# Fitting a nanobody to a FAS1-like dehydratase domain

An arginine, long and positively charged, stands on a strand of the target beside a patch of nonpolar side chains. The target is a FAS1-like dehydratase domain-containing protein from a Dehalococcoidia bacterium, and the binder is a nanobody.

Target sequence: MSEKPIISDEFKDKTGVALELGVYEIEKGMLQKFARAIDDPNPLWETIAPPIFIVTIGGEQFGEKLITPMFQDGLLHGSTELEFFQPVRPGDKITVTGKIASIRERSRMAFVTFEISYTNQKHELVARCQQTMIAYHTEKAKND

Starting nanobody: EVQLVESGGGLVQAGGSLRLSCVASGITLGLKAMAWYRQPPGNERDWVATIANGQTVYADSVKGRFTVSRDNAKNTLYLQMNSLEPEDTATYYCWDFQNDIWGQGTLVTVSS

In silico complex, binder last:
């Protein structure tokens, strides 16, 4: 009877609820590979991660567990904001969690902001990412 | 104070073209997500097109006929409307989703 919502009620009900996306052990080889990929041979990267390294972990799980189930039609990337709080070193175990921070719907558009948190084995926040995604329906839905 | 002001509406024959402008003041458009909506007479506002981070997407009813662009030097969002049809008759609004701000609208009338 009503217009098809862009974001289903089950996801709106999960706003603010954290979902564990994965736990990743940081290895020296990962850091060396990353340093080569960004063309930065600083030997410090053998003992401490370049800050931006953290965003390379957990992305596949974020896509599979949060993005794909939520967005079934068109999708745009809005914005990404990153904060770094503590260094990451080989041997650290990083837990990646994601949550829906907010949803705003207007007509056939929805604006969804996610918060992705990175926490080490001491339960300290090492980084945080906020990402805005824009969902849309290009065709007006028929009423049932 | 933040304002969005649409202009460029008017009467046009079917098959014709119009270019709408949305001038922003009190904010910088930059790469902000901005959208065009329209309200046909006696109907609800409906989505037309969105621009975000240089990407553009369009409702199926206008795809291939309408183009969104922006000129950041003029702090202006544009909607180029080609191959206009009587069903495109509506008041057109620009919208800043982050601040939830609408313009006053500009009326487009397409005669058959």
């Amino acid at each position: 009877m009503s217009e098809k919502p862009i974001i289903s009620d089950e996801f709106k009900d999960k706003t603010g609820v954290a979902l564990e996306l994965g736990v990743y052990e940081i290895e020296k080889g990962m850091l060396q590979k990353f340093a080569r990929a960004i063309d930065d041979p600083n030997p410090l990267w053998e003992t401490i991660a370049p800050p931006i390294f953290i965003v390379t972990i957990g992305g596949e799980q974020f896509g599979e567990k949060l993005i794909t189930p939520m967005f079934q039609d068109g999708l745009l990337h809005g914005s990404t904001e990153l904060e770094f709080f503590q260094p990451v070193r080989p041997g650290d175990k990083i837990t990646v969690t994601g949550k829906i921070a907010s949803i705003r719907e207007r007509s056939r558009m929805a604006f969804v902001t996610f918060e992705i948190s990175y926490t080490n084995q001491k339960h300290e926040l090492v980084a945080r990412c906020q990402q805005t995604m824009i969902a849309y329906h290009t065709e007006k839905a028929k009423n049932d | 104070e933040v304002q969005l002001v649409e202009s460029g509406g008017g009467l046009v024959q079917a098959g014709g073209s119009l270019r709408l402008s949305c001038v922003a003041s009190g904010i910088t458009l930059g790469l902000k997500a901005m959208a065009w909506y329209r309200q046909p007479p006696g109907n609800e506002r409906d989505w037309v097109a969105t621009i975000a981070n240089g990407q553009t997407v369009y409702a199926d009813s206008v795809k291939g006929r309408f183009t969104v662009s922006r000129d950041n030097a003029k702090n202006t969002l544009y909607l180029q409307m080609n191959s206009l049809e009587p069903e495109d008759t509506a008041t057109y609004y620009c919208w800043d989703f982050q601040n939830d701000i609408w313009g006053q609208g500009t009326l487009v009338t397409v005669s058959s």

All structures and shifts in binding here are computed, and none has been checked by measurement. Numbering runs sequentially along each chain, without an antibody scheme. Every swap is in the binder, and each mutant is built from and compared with the best design so far.

## 1. Position 53

What does Asn53→Ile do in CDR2? It is predicted to be harmful and is dropped. Asn53 hydrogen-bonds to the backbone of target His77 and Gly78, whereas isoleucine only rests against His77. A bulky nonpolar group probably suits this polar strand edge poorly.

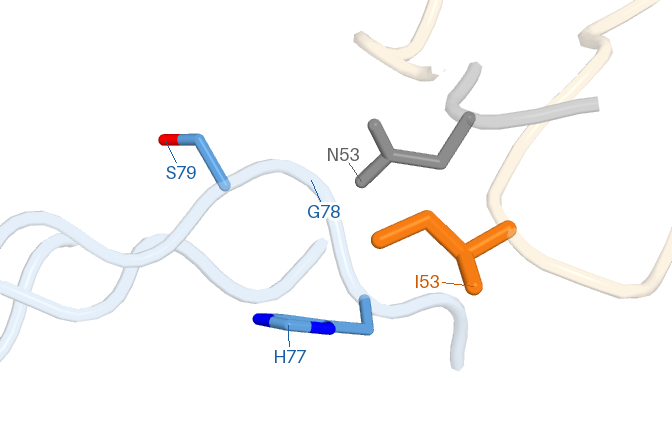
Asn53→Ile near target His77, Gly78 and Ser79, with the old side chain gray, the new one orange and the target's residues blue. Here and below, any dashes link polar atoms that lie close in one sampled model; a bond that most other predictions lack is treated as absent in the text.

## 2. Positions 33 and 57

How do Ala33→Leu in CDR1 and Val57→Tyr in CDR2 fare together? The mutant is much less likely to bind, by the model, and is discarded. Ala33 grazes target Phe111 and Ile134, while Val57 lies against Leu76 and Tyr136. With both enlarged, no reliable pose emerges. Crowding is plausible, but neither swap can be singled out.

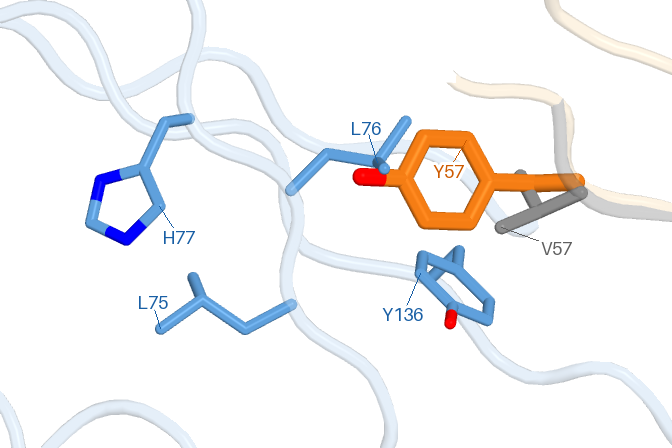
Val57→Tyr, laid onto the earlier design's pose, near target Leu76, His77 and Tyr136.

## 3. Positions 53 and 98

What comes of Asn53→Gly with Gln98→Asp in CDR3? The pair is predicted to be neutral and is not kept. Glycine gives up the hydrogen bonds at 53, and residue 98 goes from brushing target Arg104 to brushing Ser79. Those bonds may be dispensable, unless the second swap masks their loss.

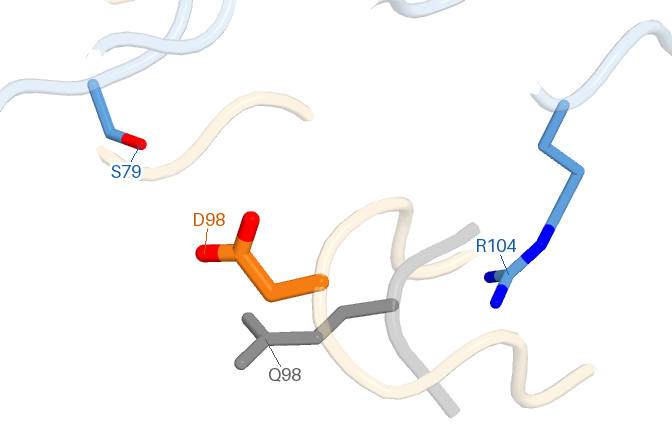
Gln98→Asp near target Ser79 and Arg104.

## 4. Position 100

How does Asp100→Thr in CDR3 affect binding? It is predicted to diminish it sharply and is rejected. Asp100 forms a salt bridge with target Arg106, which uncharged threonine cannot do, and the model finds no dependable pose. The negative charge appears important.

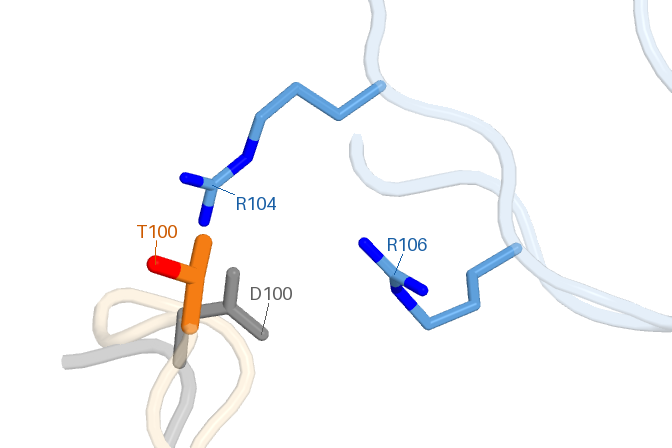
Asp100→Thr near target Arg104 and Arg106.

## 5. Position 97

What follows from Phe97→Met in CDR3? The mutant is predicted to bind better and becomes the best design so far. Methionine keeps the backbone hydrogen bond to target Arg104 and the contact with Phe111, and also reaches Ile134. Its flexible chain may fit this nonpolar patch more closely than a rigid ring.

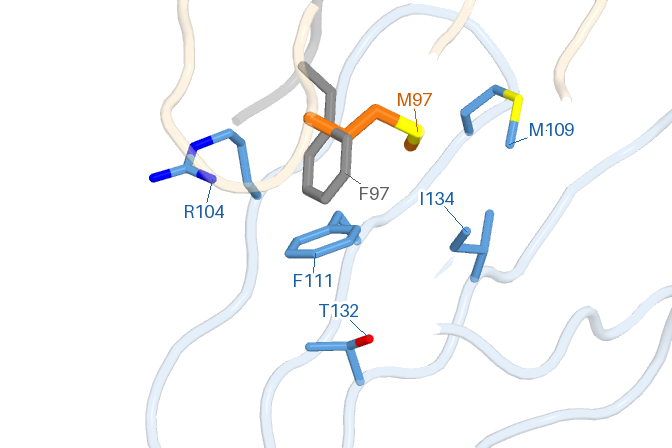
Phe97→Met among target Arg104, Met109, Phe111, Thr132 and Ile134.

## 6. Positions 50 and 95

What happens with Thr50→Val in CDR2 and Trp95→Tyr in CDR3? Together they are predicted to be beneficial, and both carry forward. Valine touches target Leu76 and Met109 as threonine does, but without a hydroxyl, which may suit these greasy neighbors. Tyrosine stays against Arg106 and loses tryptophan's contact with Arg104. Elsewhere, binder Met97 gains target Met109, while binder Asp60 loses its hydrogen bonds with target Thr138. Neither swap can take sole credit.

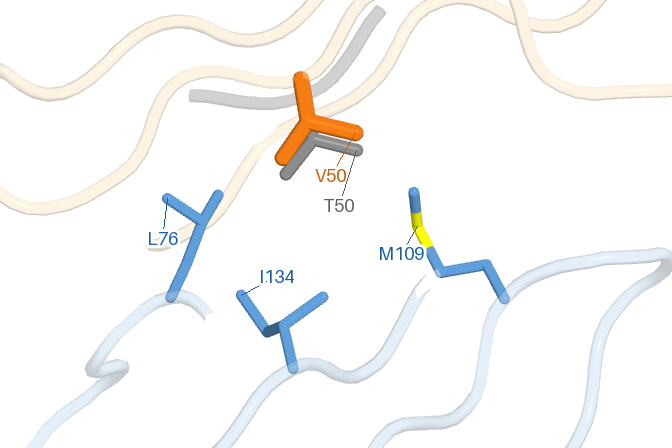
Thr50→Val near target Leu76, Met109 and Ile134.

## 7. Position 50

What about Val50→Leu? It is predicted to boost binding and is adopted. Leucine keeps target Met109 and trades Leu76 for Tyr136. Backbone hydrogen bonds return from binder Trp47 and Asp60 to target Arg108 and Thr138, respectively, and binder Tyr95 now meets Met109. The longer side chain seems to fill this nonpolar space better.

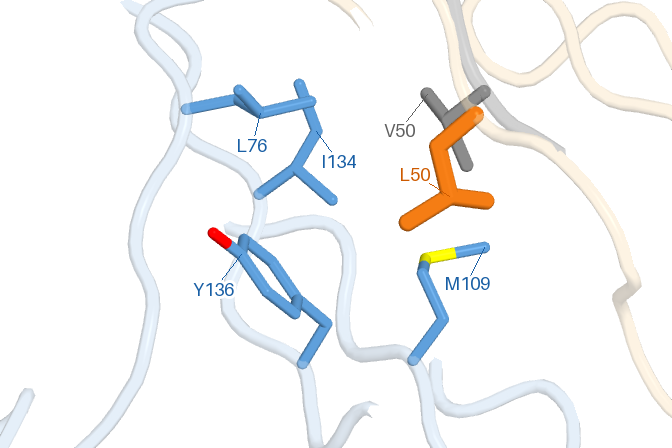
Val50→Leu near target Leu76, Met109, Ile134 and Tyr136.

## 8. Position 32

Does Lys32→Arg in CDR1 matter? It is predicted to be harmless but brings no gain, so lysine stays. Neither side chain makes lasting contact with the target, and the charge is unchanged.

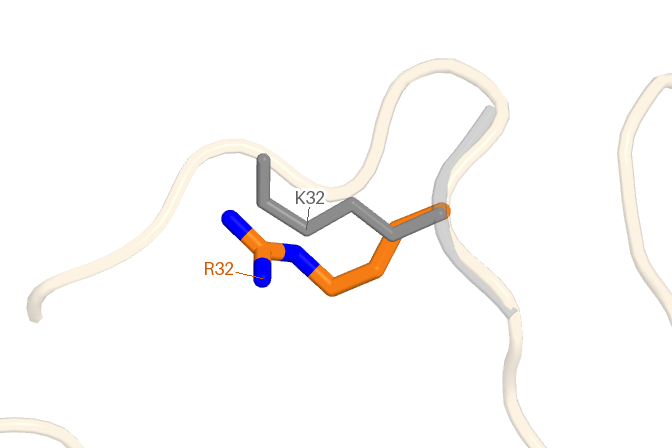
Lys32→Arg, with no target residue close enough to draw.

## 9. Position 58

What is the effect of Tyr58→Ala in CDR2? The mutant is about as likely to bind, by the model, and is set aside. Tyrosine only skims target Thr138 and alanine has no steady contact, so the ring apparently contributes little.

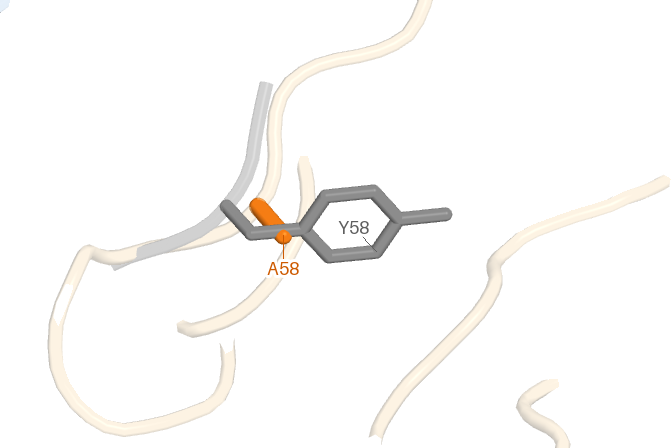
Tyr58→Ala, with no target residue near enough to show.

## 10. Position 57

How does Val57→Phe fare? It is predicted to be strongly deleterious, so valine remains. The ring still touches target Leu76 and Tyr136, but binder Leu50 shifts from Tyr136 to Leu76, and binder Trp47 loses packing and a hydrogen bond with target Arg108. Extra bulk probably displaces these neighbors, which would also fit the tyrosine in mutant 2.

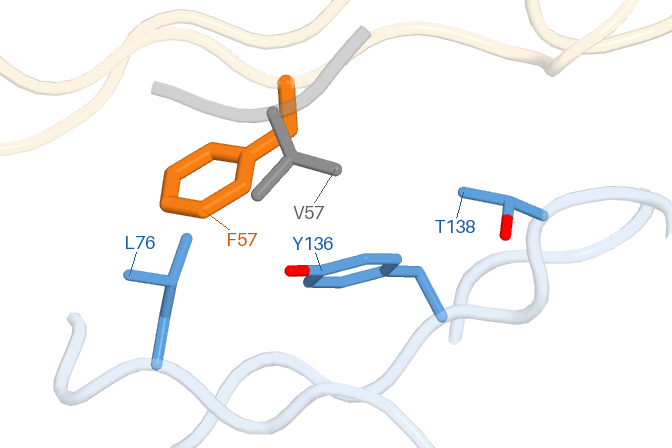
Val57→Phe near target Leu76, Tyr136 and Thr138.

## 11. Position 100

What does Asp100→Tyr bring? The mutant is predicted to bind far worse and is dropped. In the best design so far, Asp100 forms salt bridges with both target Arg104 and Arg106. A neutral ring can replace neither, and no convincing pose is found.

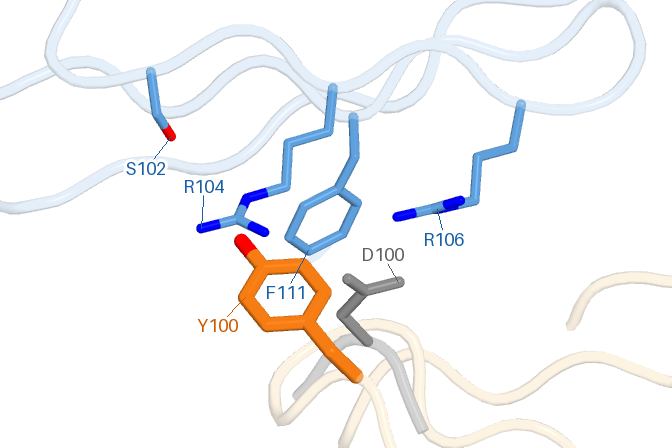
Asp100→Tyr near target Arg104, Arg106 and Phe111.

## 12. Position 95

Where does Tyr95→Arg lead? It is predicted to be very harmful and is discarded. Tyrosine lies against target Arg106 and Met109, while the mutant has no trustworthy pose. A positive charge beside the target's arginines is likely to be repelled.

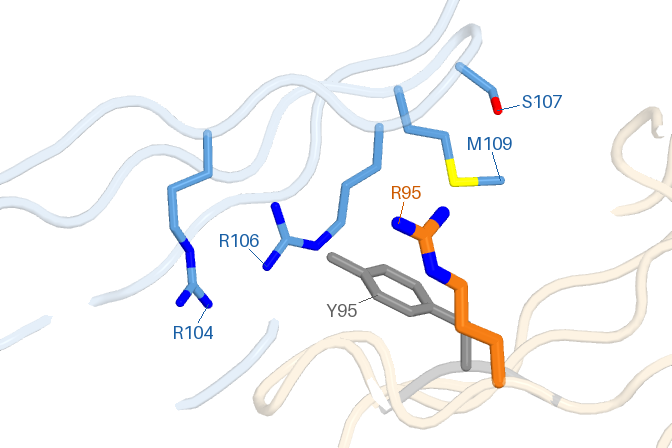
Tyr95→Arg near target Arg104, Arg106 and Met109.

## 13. Positions 52 and 59

How do Ala52→Glu and Ala59→Tyr act together in CDR2? They are predicted to diminish binding greatly, and neither is kept. Both alanines scarcely reach the target. Glutamate adds contacts with target Leu76, Gly78 and the Ser79 backbone, and tyrosine with Thr138, Glu139 and the Lys140 backbone. However, binder Asn53 loses its backbone partners, and binder Trp47 a hydrogen bond to target Arg108. The new contacts may come at the expense of the overall fit, though which swap is responsible is unclear.

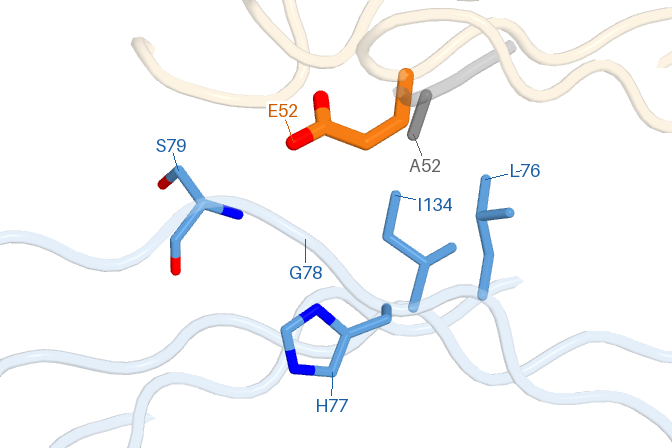
Ala52→Glu near target Leu76, Gly78, Ser79 and Ile134.

## 14. Position 100

What results from Asp100→Gly? The mutant is far less likely to bind, by the model, and is rejected. Both salt bridges vanish, leaving a glancing touch on target Arg104. Glycine adds no bulk, so lost charge is a likelier cause than crowding.

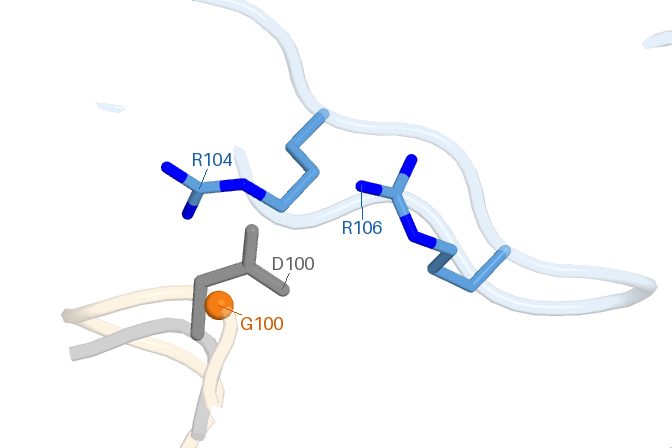
Asp100→Gly near target Arg104 and Arg106.

## 15. Position 100

And Asp100→His? It is predicted to be highly deleterious, so aspartate stays. Histidine touches and hydrogen-bonds to target Arg104 but forms no salt bridge, and binder Met97 loses its backbone bond to that arginine. Polarity alone seems a poor substitute for negative charge.

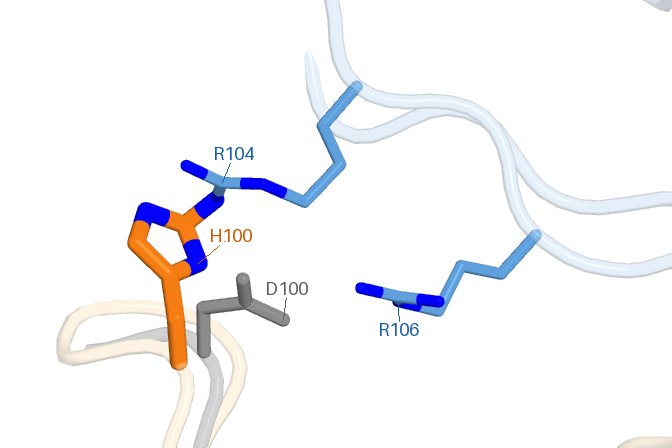
Asp100→His near target Arg104 and Arg106.

## 16. Positions 53 and 95

What do Asn53→Leu and Tyr95→Phe do together? The mutant is predicted to bind worse and is dropped. Phenylalanine keeps tyrosine's contacts with target Arg106 and Met109. Leucine, like isoleucine earlier, trades hydrogen bonds to the target backbone for packing against His77, making it the likelier cause.

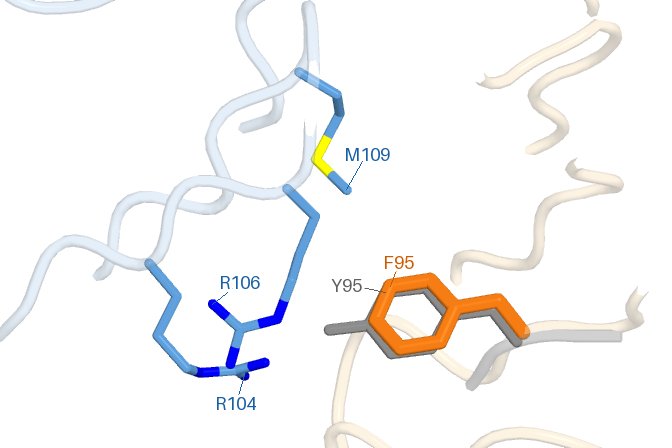
Tyr95→Phe near target Arg104, Arg106 and Met109.

## 17. Positions 53 and 95

What if Asn53→Arg accompanies Tyr95→Phe? The pair is predicted to be neutral and is not adopted. Phenylalanine again keeps its contacts, while arginine leans on target His77 and retains a hydrogen bond to the Gly78 backbone. Only position 53 differs from mutant 16, so arginine is favored over leucine here, perhaps because it can make that bond.

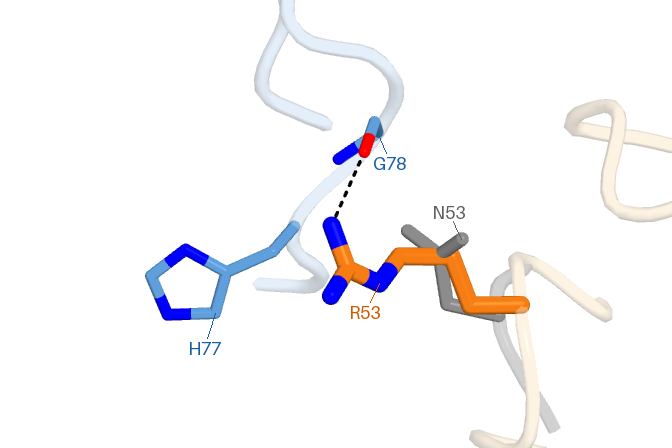
Asn53→Arg near target His77 and Gly78.

## What this target wants

The best design overall is mutant 7, which carries Thr50→Leu, Trp95→Tyr and Phe97→Met. It is predicted to bind far better than the starting nanobody, with a confidently modelled interface.

Final sequence: EVQLVESGGGLVQAGGSLRLSCVASGITLGLKAMAWYRQPPGNERDWVALIANGQTVYADSVKGRFTVSRDNAKNTLYLQMNSLEPEDTATYYCYDMQNDIWGQGTLVTVSS

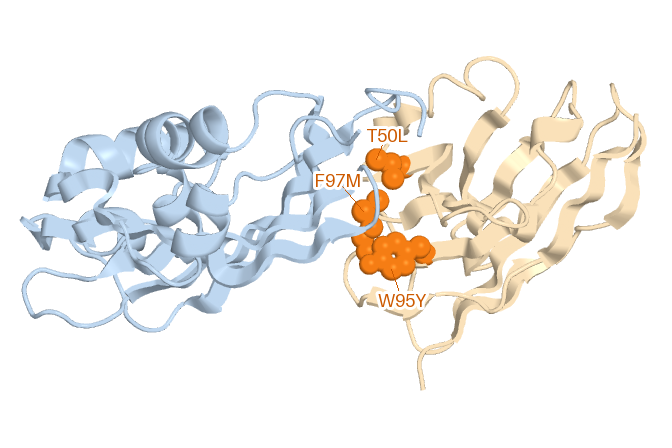
The final complex, with the target pale blue, the binder pale orange and the side chains that differ from the start as orange spheres.

The predictions favor a negative charge at binder position 100, facing target Arg104 and Arg106. All four replacements for aspartate carry a large predicted cost. Nearby, they favor an uncharged aromatic ring at binder 95, against target Arg106 and Met109.

Over the target's nonpolar patch of Leu76, Met109, Phe111, Ile134 and Tyr136, they favor well-fitted nonpolar side chains: leucine at 50, methionine at 97 and compact valine at 57. Asparagine at 53 suits the neighboring strand edge, although glycine and arginine are tolerated in paired swaps. Binder framework residues Tyr37, Asp46, Trp47 and Asp60 hold target Arg106 to Arg108 and Thr138, but their replacement is untested. Positions 32 and 58 seem to matter little.

The predictions argue against arginine at binder 95, an aromatic ring at 57, leucine or isoleucine at 53, and glutamate at 52 combined with tyrosine at 59. Above all, they favor keeping the acidic partner for the target's two arginines.